# Design review: a minibinder for the minor tail protein

The starting design is a 64-residue minibinder that meets its target, a minor tail protein or possibly one domain of it, with two helices and the loop between them. All structures here are model-generated, and the effects on binding are predicted from those interfaces rather than measured.

Target sequence: MAGPTTNAEMRDRYERGLALTDGARGNVTTDAPANGADTVVTEDADAHVVTADGTNTVDLSSAAAEGREVTVVHDGGANTPTLSFTDADFVGTGPSNITTQGATATVLNIDGTASGWVVVATGSA

Starting binder: SRERIRRIVARRRRADERARRRAEAGLPPAPPEPGEFPQPAPTAEEIEQHKPNFDAIDRRLASQ

In the first helix, Ile5 and Ile8 lie against the target's Leu108, while Arg11 and Arg12 form salt bridges with its Glu69. In the loop, Phe37 rests on the target's Tyr14, Leu18 and Thr71, and Gln39 hydrogen bonds to its Thr104 and Thr106. The second helix follows the target strand from Val118 to Thr122, making hydrogen bonds through Glu46, His50 and Asn53 and nonpolar contacts through Phe54 and Ile57. It finishes with Arg60 beside the target's Ile110 and Asp111.

Each round makes substitutions in the parent sequence, the best binder so far, and is compared with it.

## 1. Glu36 to Arg and Glu46 to Arg

Changing Glu36 to Arg and Glu46 to Arg is strongly disfavored by the calculation. Loop residue Glu36 only grazes the target's Thr21, whereas Glu46, in the second helix, hydrogen bonds to its Thr122 and Ser124. The variant has no reliable docked position. Replacing a carboxylate that accepts hydrogen bonds with a long, positive donor could explain this, but the two charge reversals cannot be separated. Neither is kept.

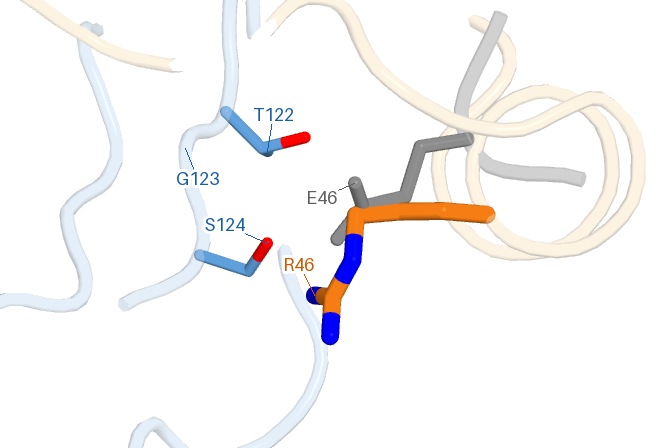
Glu46 to Arg beside the target's Thr122, Gly123 and Ser124, with the old side chain gray, the new one orange and target residues blue. Throughout, dashed lines are the polar contacts of just the one model drawn; the text follows the consensus of the predictions, so the two can differ.

## 2. Gln39 to Arg

With Gln39 to Arg in the loop, computed binding goes down. Glutamine hydrogen bonds to the target's Thr104 and Thr106; arginine still touches Thr106 but reaches Thr71 for a hydrogen bond and Glu69 for a salt bridge. The binder shifts, and its Arg11 loses its own bridge to Glu69 while the first helix gives up contacts with the target's Gly67. The new charge pair seems to displace existing interactions, and Gln39 stays.

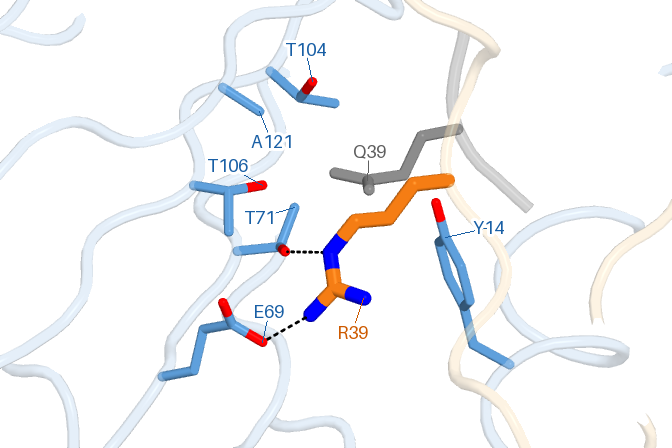
Gln39 to Arg with the target's Glu69, Thr71, Thr104 and Thr106.

## 3. Phe37 to Pro and Gln39 to Arg

Combining Phe37 to Pro with Gln39 to Arg ranks far worse than the parent sequence. Arg39 alone still gives a defined complex, so adding the proline appears to deepen the loss: the binder can no longer be placed with confidence. Proline restricts the loop backbone and probably lacks the reach to cover the target's Tyr14, Leu18 and Thr71. Both substitutions are dropped.

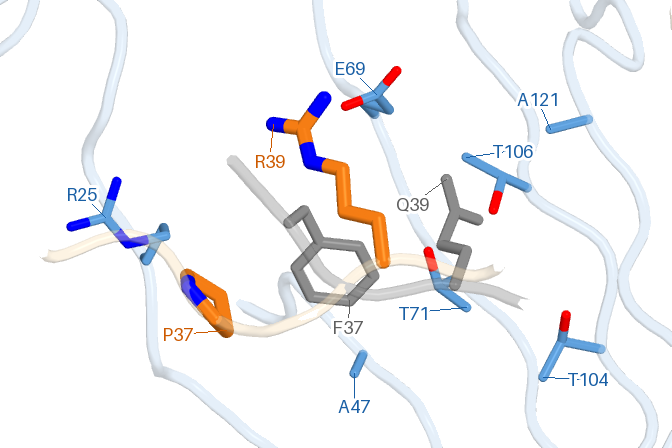
Phe37 to Pro and Gln39 to Arg near the target's Glu69, Thr71, Thr104 and Thr106.

## 4. Pro40 to Ser and Ala41 to Val

The modelled interaction gets weaker with Pro40 to Ser and Ala41 to Val. Pro40 sits against the target's Gly123 and Ala125, and Ala41 has no steady partner; their replacements only skim that region. The binder's Phe37 picks up contacts with the target's Met10, Val73 and Thr104, but Gln39 loses its threonine hydrogen bonds. The pair may unsettle the loop shape that aims Gln39, and it is not retained.

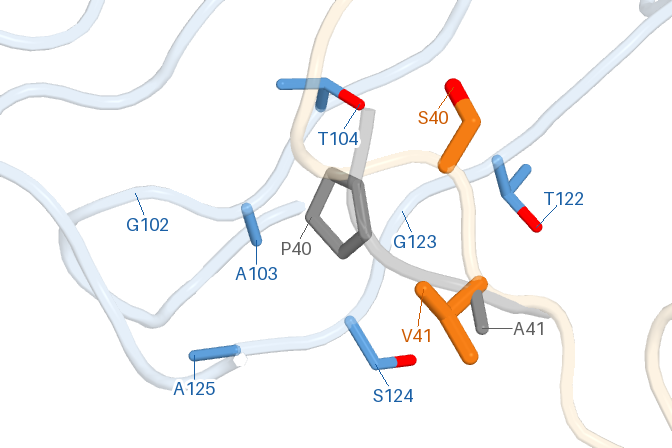
Pro40 to Ser and Ala41 to Val beside the target's Thr122 through Ala125.

## 5. Arg60 to Leu

Arg60 to Leu, late in the second helix, leaves computed binding about the same. Leucine keeps the contact with the target's Ile110 but cannot form arginine's salt bridge to Asp111. That bridge therefore seems dispensable, as exposed charge pairs often are, although new loop contacts with the target's Ala47 and Ser124 may offset its loss. The parent sequence is unchanged.

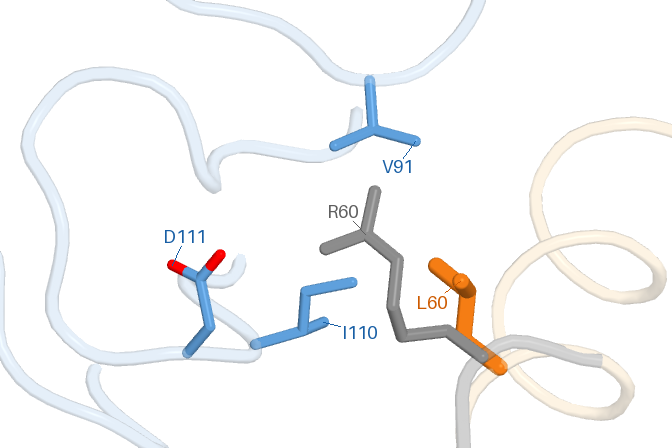
Arg60 to Leu with the target's Val91, Ile110 and Asp111.

## 6. Phe37 to Leu and Ala56 to Phe

The variant carrying Phe37 to Leu and Ala56 to Phe is predicted to bind more tightly. In the loop, leucine preserves the contacts with the target's Tyr14, Leu18 and Thr71. In the second helix, where alanine has no steady contact, phenylalanine reaches the target's Val91 and Ile110. Covering this nonpolar patch is a plausible source of the gain, though this round cannot divide the credit. Both substitutions enter the parent sequence.

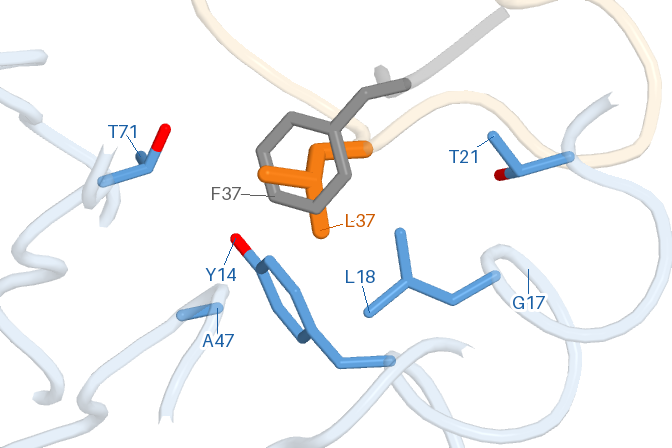
Phe37 to Leu among the target's Tyr14, Leu18, Thr21 and Thr71.

## 7. Pro40 to Ser and His50 to Phe

Pro40 to Ser together with His50 to Phe sends computed binding sharply down. In the parent sequence, Pro40 touches the target's Gly102, Gly123 and Ala125. His50 lies over its Val120 and Ala121 and hydrogen bonds to both the backbone and side chain of Thr122. Phenylalanine offers a ring without those polar atoms, and serine loosens the loop. Either could explain why no dependable complex emerges, and both are discarded.

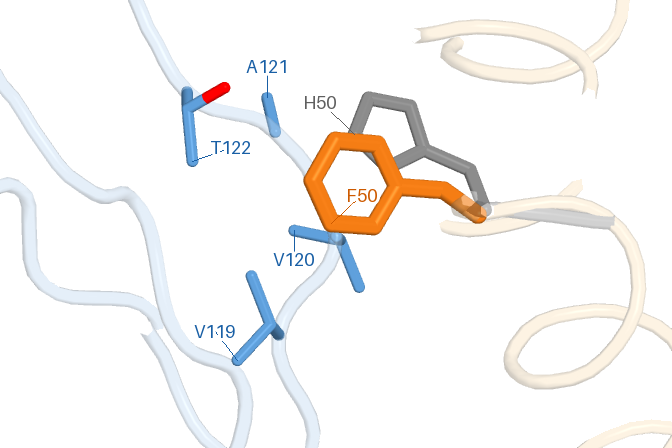
His50 to Phe beside the target's Val119 through Thr122.

## 8. His50 to Trp and Asn53 to Leu

The calculation heavily disfavors His50 to Trp with Asn53 to Leu, and the binder's placement becomes uncertain. Asn53 normally touches the target's Val118 and hydrogen bonds to the backbone of Val119, a bond that a leucine side chain cannot make. Tryptophan is much bulkier than histidine and may not fit against the target's Thr122. This strand likely needs compact polar partners, though the individual costs are unknown. His50 and Asn53 remain.

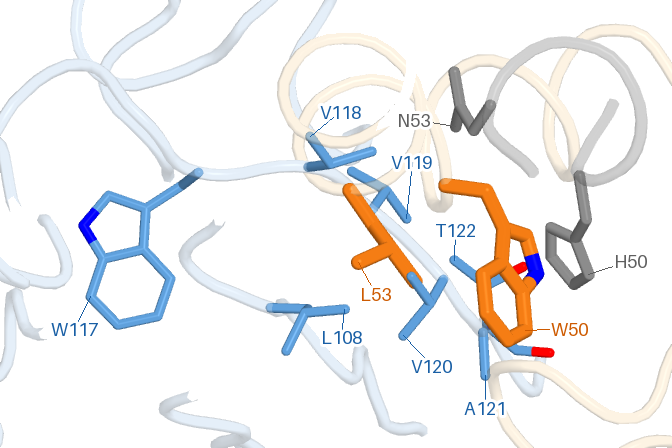
His50 to Trp and Asn53 to Leu, laid onto the parent's pose along the target's Val118 through Thr122.

## 9. Arg12 to Asn

Arg12 to Asn, in the first helix, is predicted to bind much more weakly. Arginine forms a salt bridge with the target's Glu69 and stretches across its Thr106, Val120 and Ala121. Asparagine is short and neutral, so it probably supplies neither interaction, and the model finds no convincing way to dock the variant. Arg12 is retained.

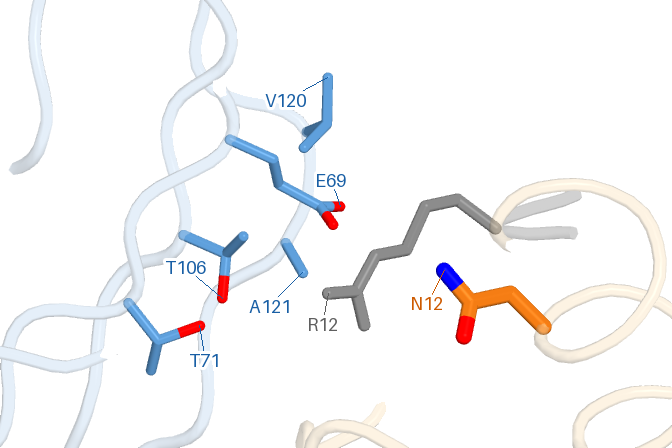
Arg12 to Asn, overlaid on the parent's pose near the target's Glu69, Thr106, Val120 and Ala121.

## 10. Val9 to Glu and Gly35 to Gln

Substituting Val9 to Glu and Gly35 to Gln ranks much worse. Val9, in the first helix, only brushes the target's Leu108, while the backbone of loop residue Gly35 hydrogen bonds to its Thr21. No trustworthy complex is available to show what changes. A charge beside leucine may be costly, as may a side chain where the loop has none. Neither substitution goes forward.

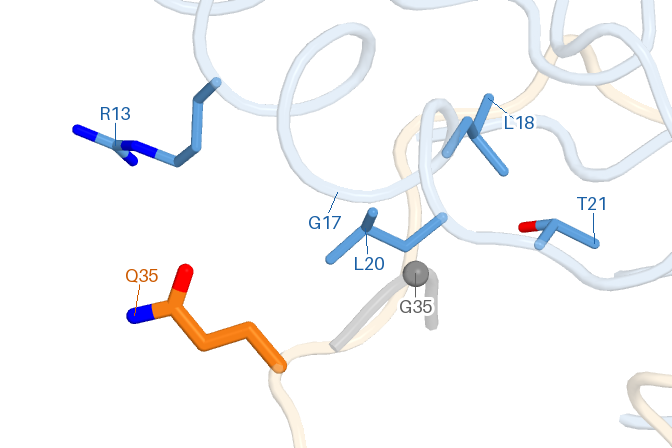
Gly35 to Gln, placed on the parent's pose near the target's Gly17, Leu18 and Thr21.

## 11. Arg4 to Thr

The modelled interaction becomes far weaker with Arg4 to Thr, and the docking is no longer reliable. Arg4, early in the first helix, lies against the target's Gly67 and hydrogen bonds to its backbone. Threonine is probably too short to do the same, and its branched side chain is less suited to a helix. The parent sequence keeps Arg4.

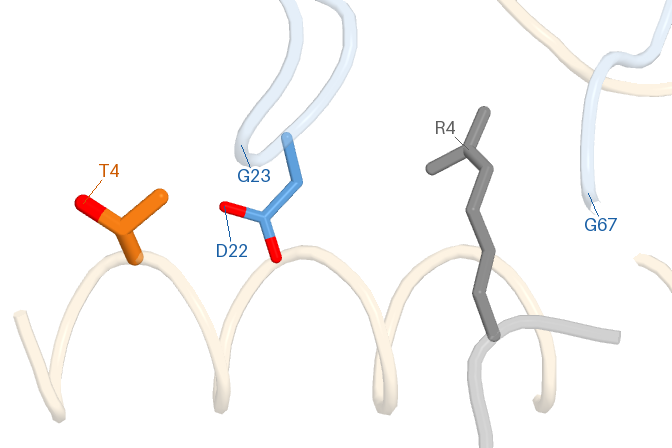
Arg4 to Thr, laid onto the parent's pose near the target's Asp22, Gly23 and Gly67.

## 12. Gly35 to Ala and Glu46 to Asp

Computed binding falls steeply with Gly35 to Ala and Glu46 to Asp, leaving the binder without a settled position. Aspartate keeps the charge but is one carbon shorter, perhaps too short to reach the target's Thr122 and Ser124. Alanine adds a methyl group where the loop backbone bonds to the target's Thr21. Either small change could be responsible, and both are set aside.

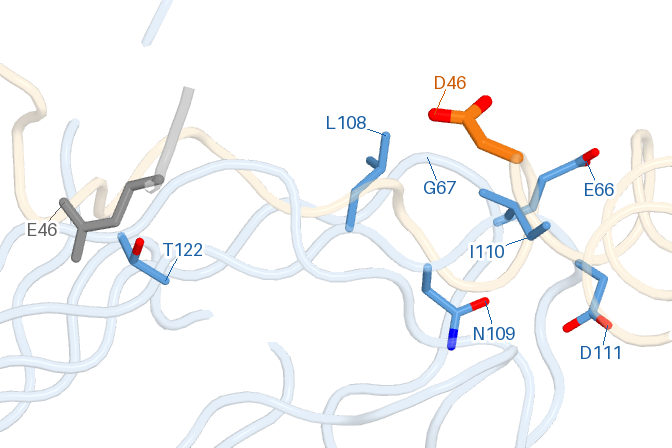
Glu46 to Asp, overlaid on the parent's pose, with target residues including Leu108, Ile110 and Thr122.

## 13. Leu37 to Phe and Phe56 to Leu

Exchanging Leu37 to Phe and Phe56 to Leu ranks about level with the parent sequence. Phe37 now touches the target's Val73 in place of Tyr14, Leu18 and Thr71, and Leu56 keeps its Val91 but loses Ile110. The binder's Arg12 and Pro38 also lose contact with the target's Thr106 and Tyr14, respectively.

This variant differs from the starting design only at position 56, yet matches its improved successor. That indirectly suggests a larger nonpolar side chain helps there. Leu37 and Phe56 stay.

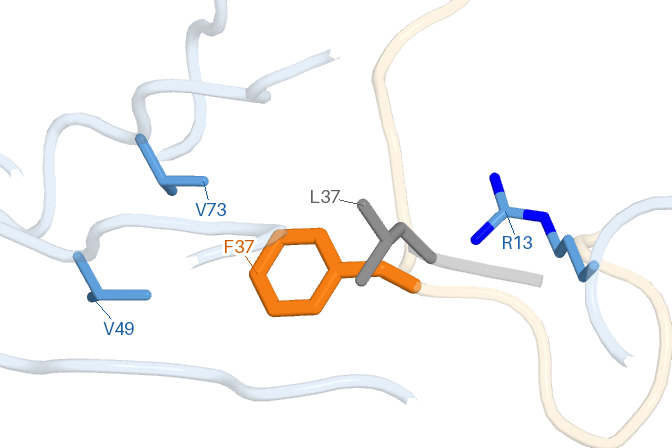
Leu37 to Phe near the target's Arg13, Val49 and Val73, with the old binder laid onto the new pose.

## 14. Gly35 to Ser

On its own, Gly35 to Ser is strongly disfavored by the calculation and yields no credible complex. The parent's hydrogen bond to the target's Thr21 uses the backbone, so the loop may need a conformation or close approach that only glycine permits. This would also fit the glutamine and alanine variants, without clearing their accompanying substitutions. Gly35 remains.

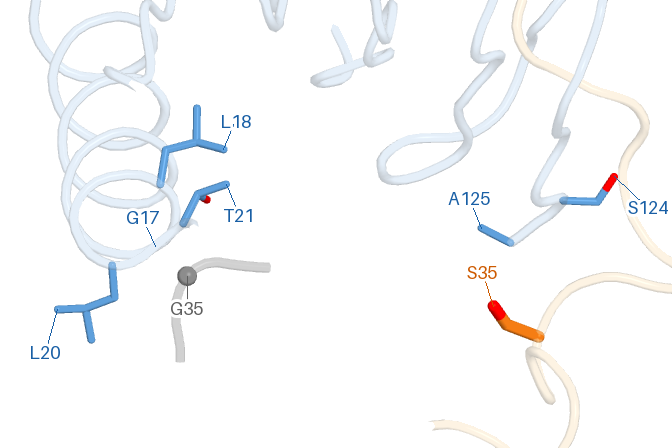
Gly35 to Ser, placed on the parent's pose near the target's Gly17, Leu18 and Thr21.

## 15. Arg12 to Ile

With Arg12 to Ile, the binder is predicted to bind far more weakly. Isoleucine might suit the target's Val120 and Ala121, but it cannot pair with Glu69, and the binding arrangement becomes uncertain. Since neither a short polar nor a nonpolar replacement serves, the position probably depends on arginine's charge, its length or both. The substitution is dropped.

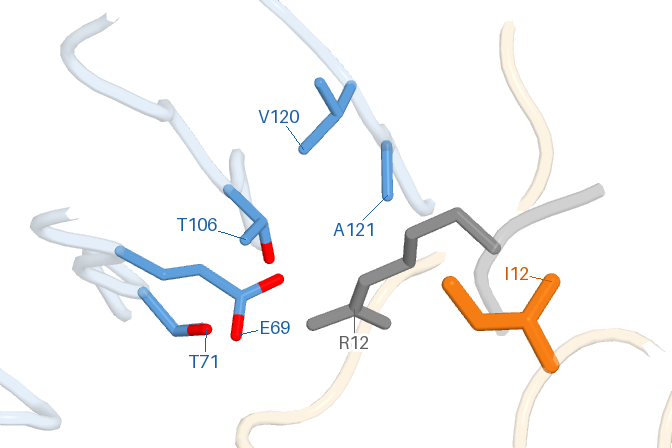
Arg12 to Ile, laid onto the parent's pose near the target's Glu69, Thr106, Val120 and Ala121.

## 16. Arg12 to Asn and Leu37 to Phe

Pairing Arg12 to Asn with Leu37 to Phe ranks far worse, again without a dependable docked structure. Asn12 removes the salt bridge to the target's Glu69 and causes a large predicted loss even alone. Restoring the aromatic ring in the loop does not rescue it, so little can be learned about position 37. The parent sequence stands.

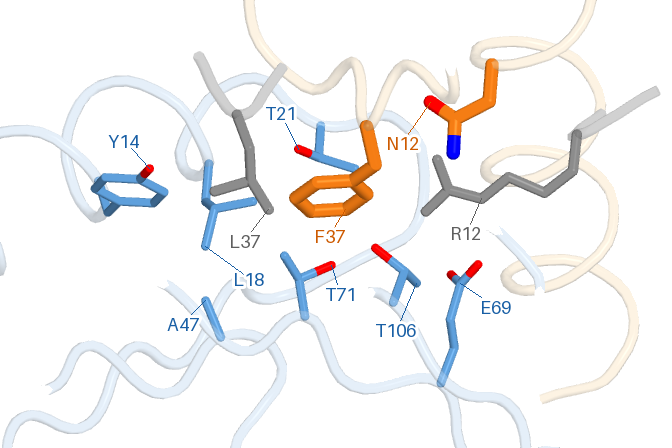
Arg12 to Asn and Leu37 to Phe, overlaid on the parent's pose near the target's Tyr14, Leu18, Glu69 and Thr71.

## 17. Arg60 to Tyr

Arg60 to Tyr makes the modelled interaction stronger. Like leucine earlier, tyrosine keeps the contact with the target's Ile110 and gives up the bridge to Asp111; the binder's Arg12 also loses touch with the target's Thr106. No new partner explains the gain. A broad ring may cover Ile110 better, particularly with Phe56 one helical turn away, a neighbor the leucine variant lacked. Tyr60 joins the parent sequence.

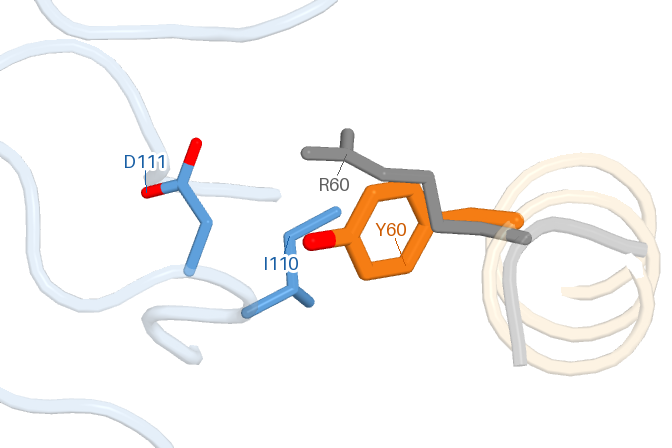
Arg60 to Tyr beside the target's Ile110 and Asp111.

## 18. Ile5 to Thr and Pro38 to Ile

Under Ile5 to Thr and Pro38 to Ile, computed binding drops a long way and the binder cannot be docked reliably. Ile5 rests against the target's Gly67 and Ile110, where threonine would offer less nonpolar surface. The backbone of Pro38 hydrogen bonds to the target's Tyr14, and removing the proline ring may disturb that geometry. The effects cannot be separated, and neither substitution is kept.

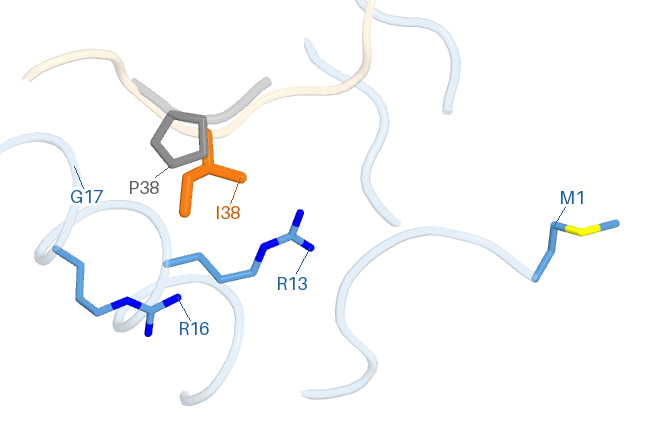
Pro38 to Ile, placed on the parent's pose near the target's Arg13, Arg16 and Gly17.

## The resulting design

The best design carries Phe37 to Leu, Ala56 to Phe and Arg60 to Tyr. It ranks far better than the starting design, and its interface is predicted with confidence.

Final binder: SRERIRRIVARRRRADERARRRAEAGLPPAPPEPGELPQPAPTAEEIEQHKPNFDFIDRYLASQ

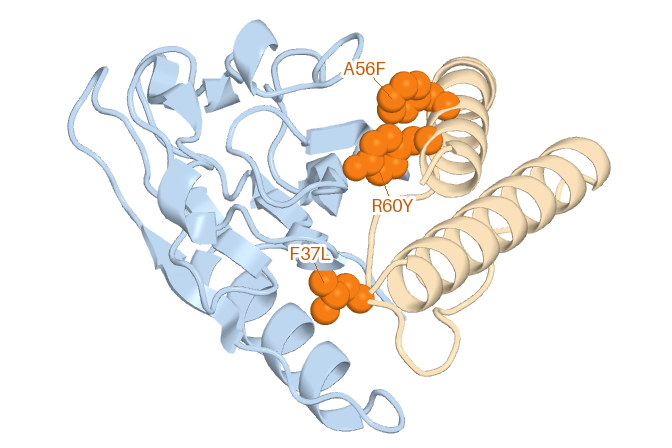
The whole final complex, with the target pale blue, the binder pale orange and side chains that differ from the start as orange spheres.

## What this target wants

The predictions favor nonpolar coverage of the target's Val91, Ile110 and Val118, supplied by the binder's Phe56, Ile57 and Tyr60. An aromatic ring at position 60 is preferred to the salt bridge with the target's Asp111. Position 37 accommodates leucine or phenylalanine, while proline is disfavored in the one combination tried.

They also favor long, positive side chains in the first helix: Arg12 for the target's Glu69 and Arg4 for its Gly67 backbone. In the loop, keep glycine at 35 and glutamine at 39, facing the target's Thr104 and Thr106. Avoid an arginine at 39, which appears to compete for Glu69.

Along the target's Val118 to Ser124, the calculations support keeping Glu46, His50 and Asn53 as hydrogen-bonding partners. The case for these, and for the binder's Ile5, Pro38 and Pro40, is less certain because each was changed only in combination. Overall, the predictions favor adding nonpolar surface near the end of the second helix while preserving the loop's shape and the polar contacts that appear to position the binder.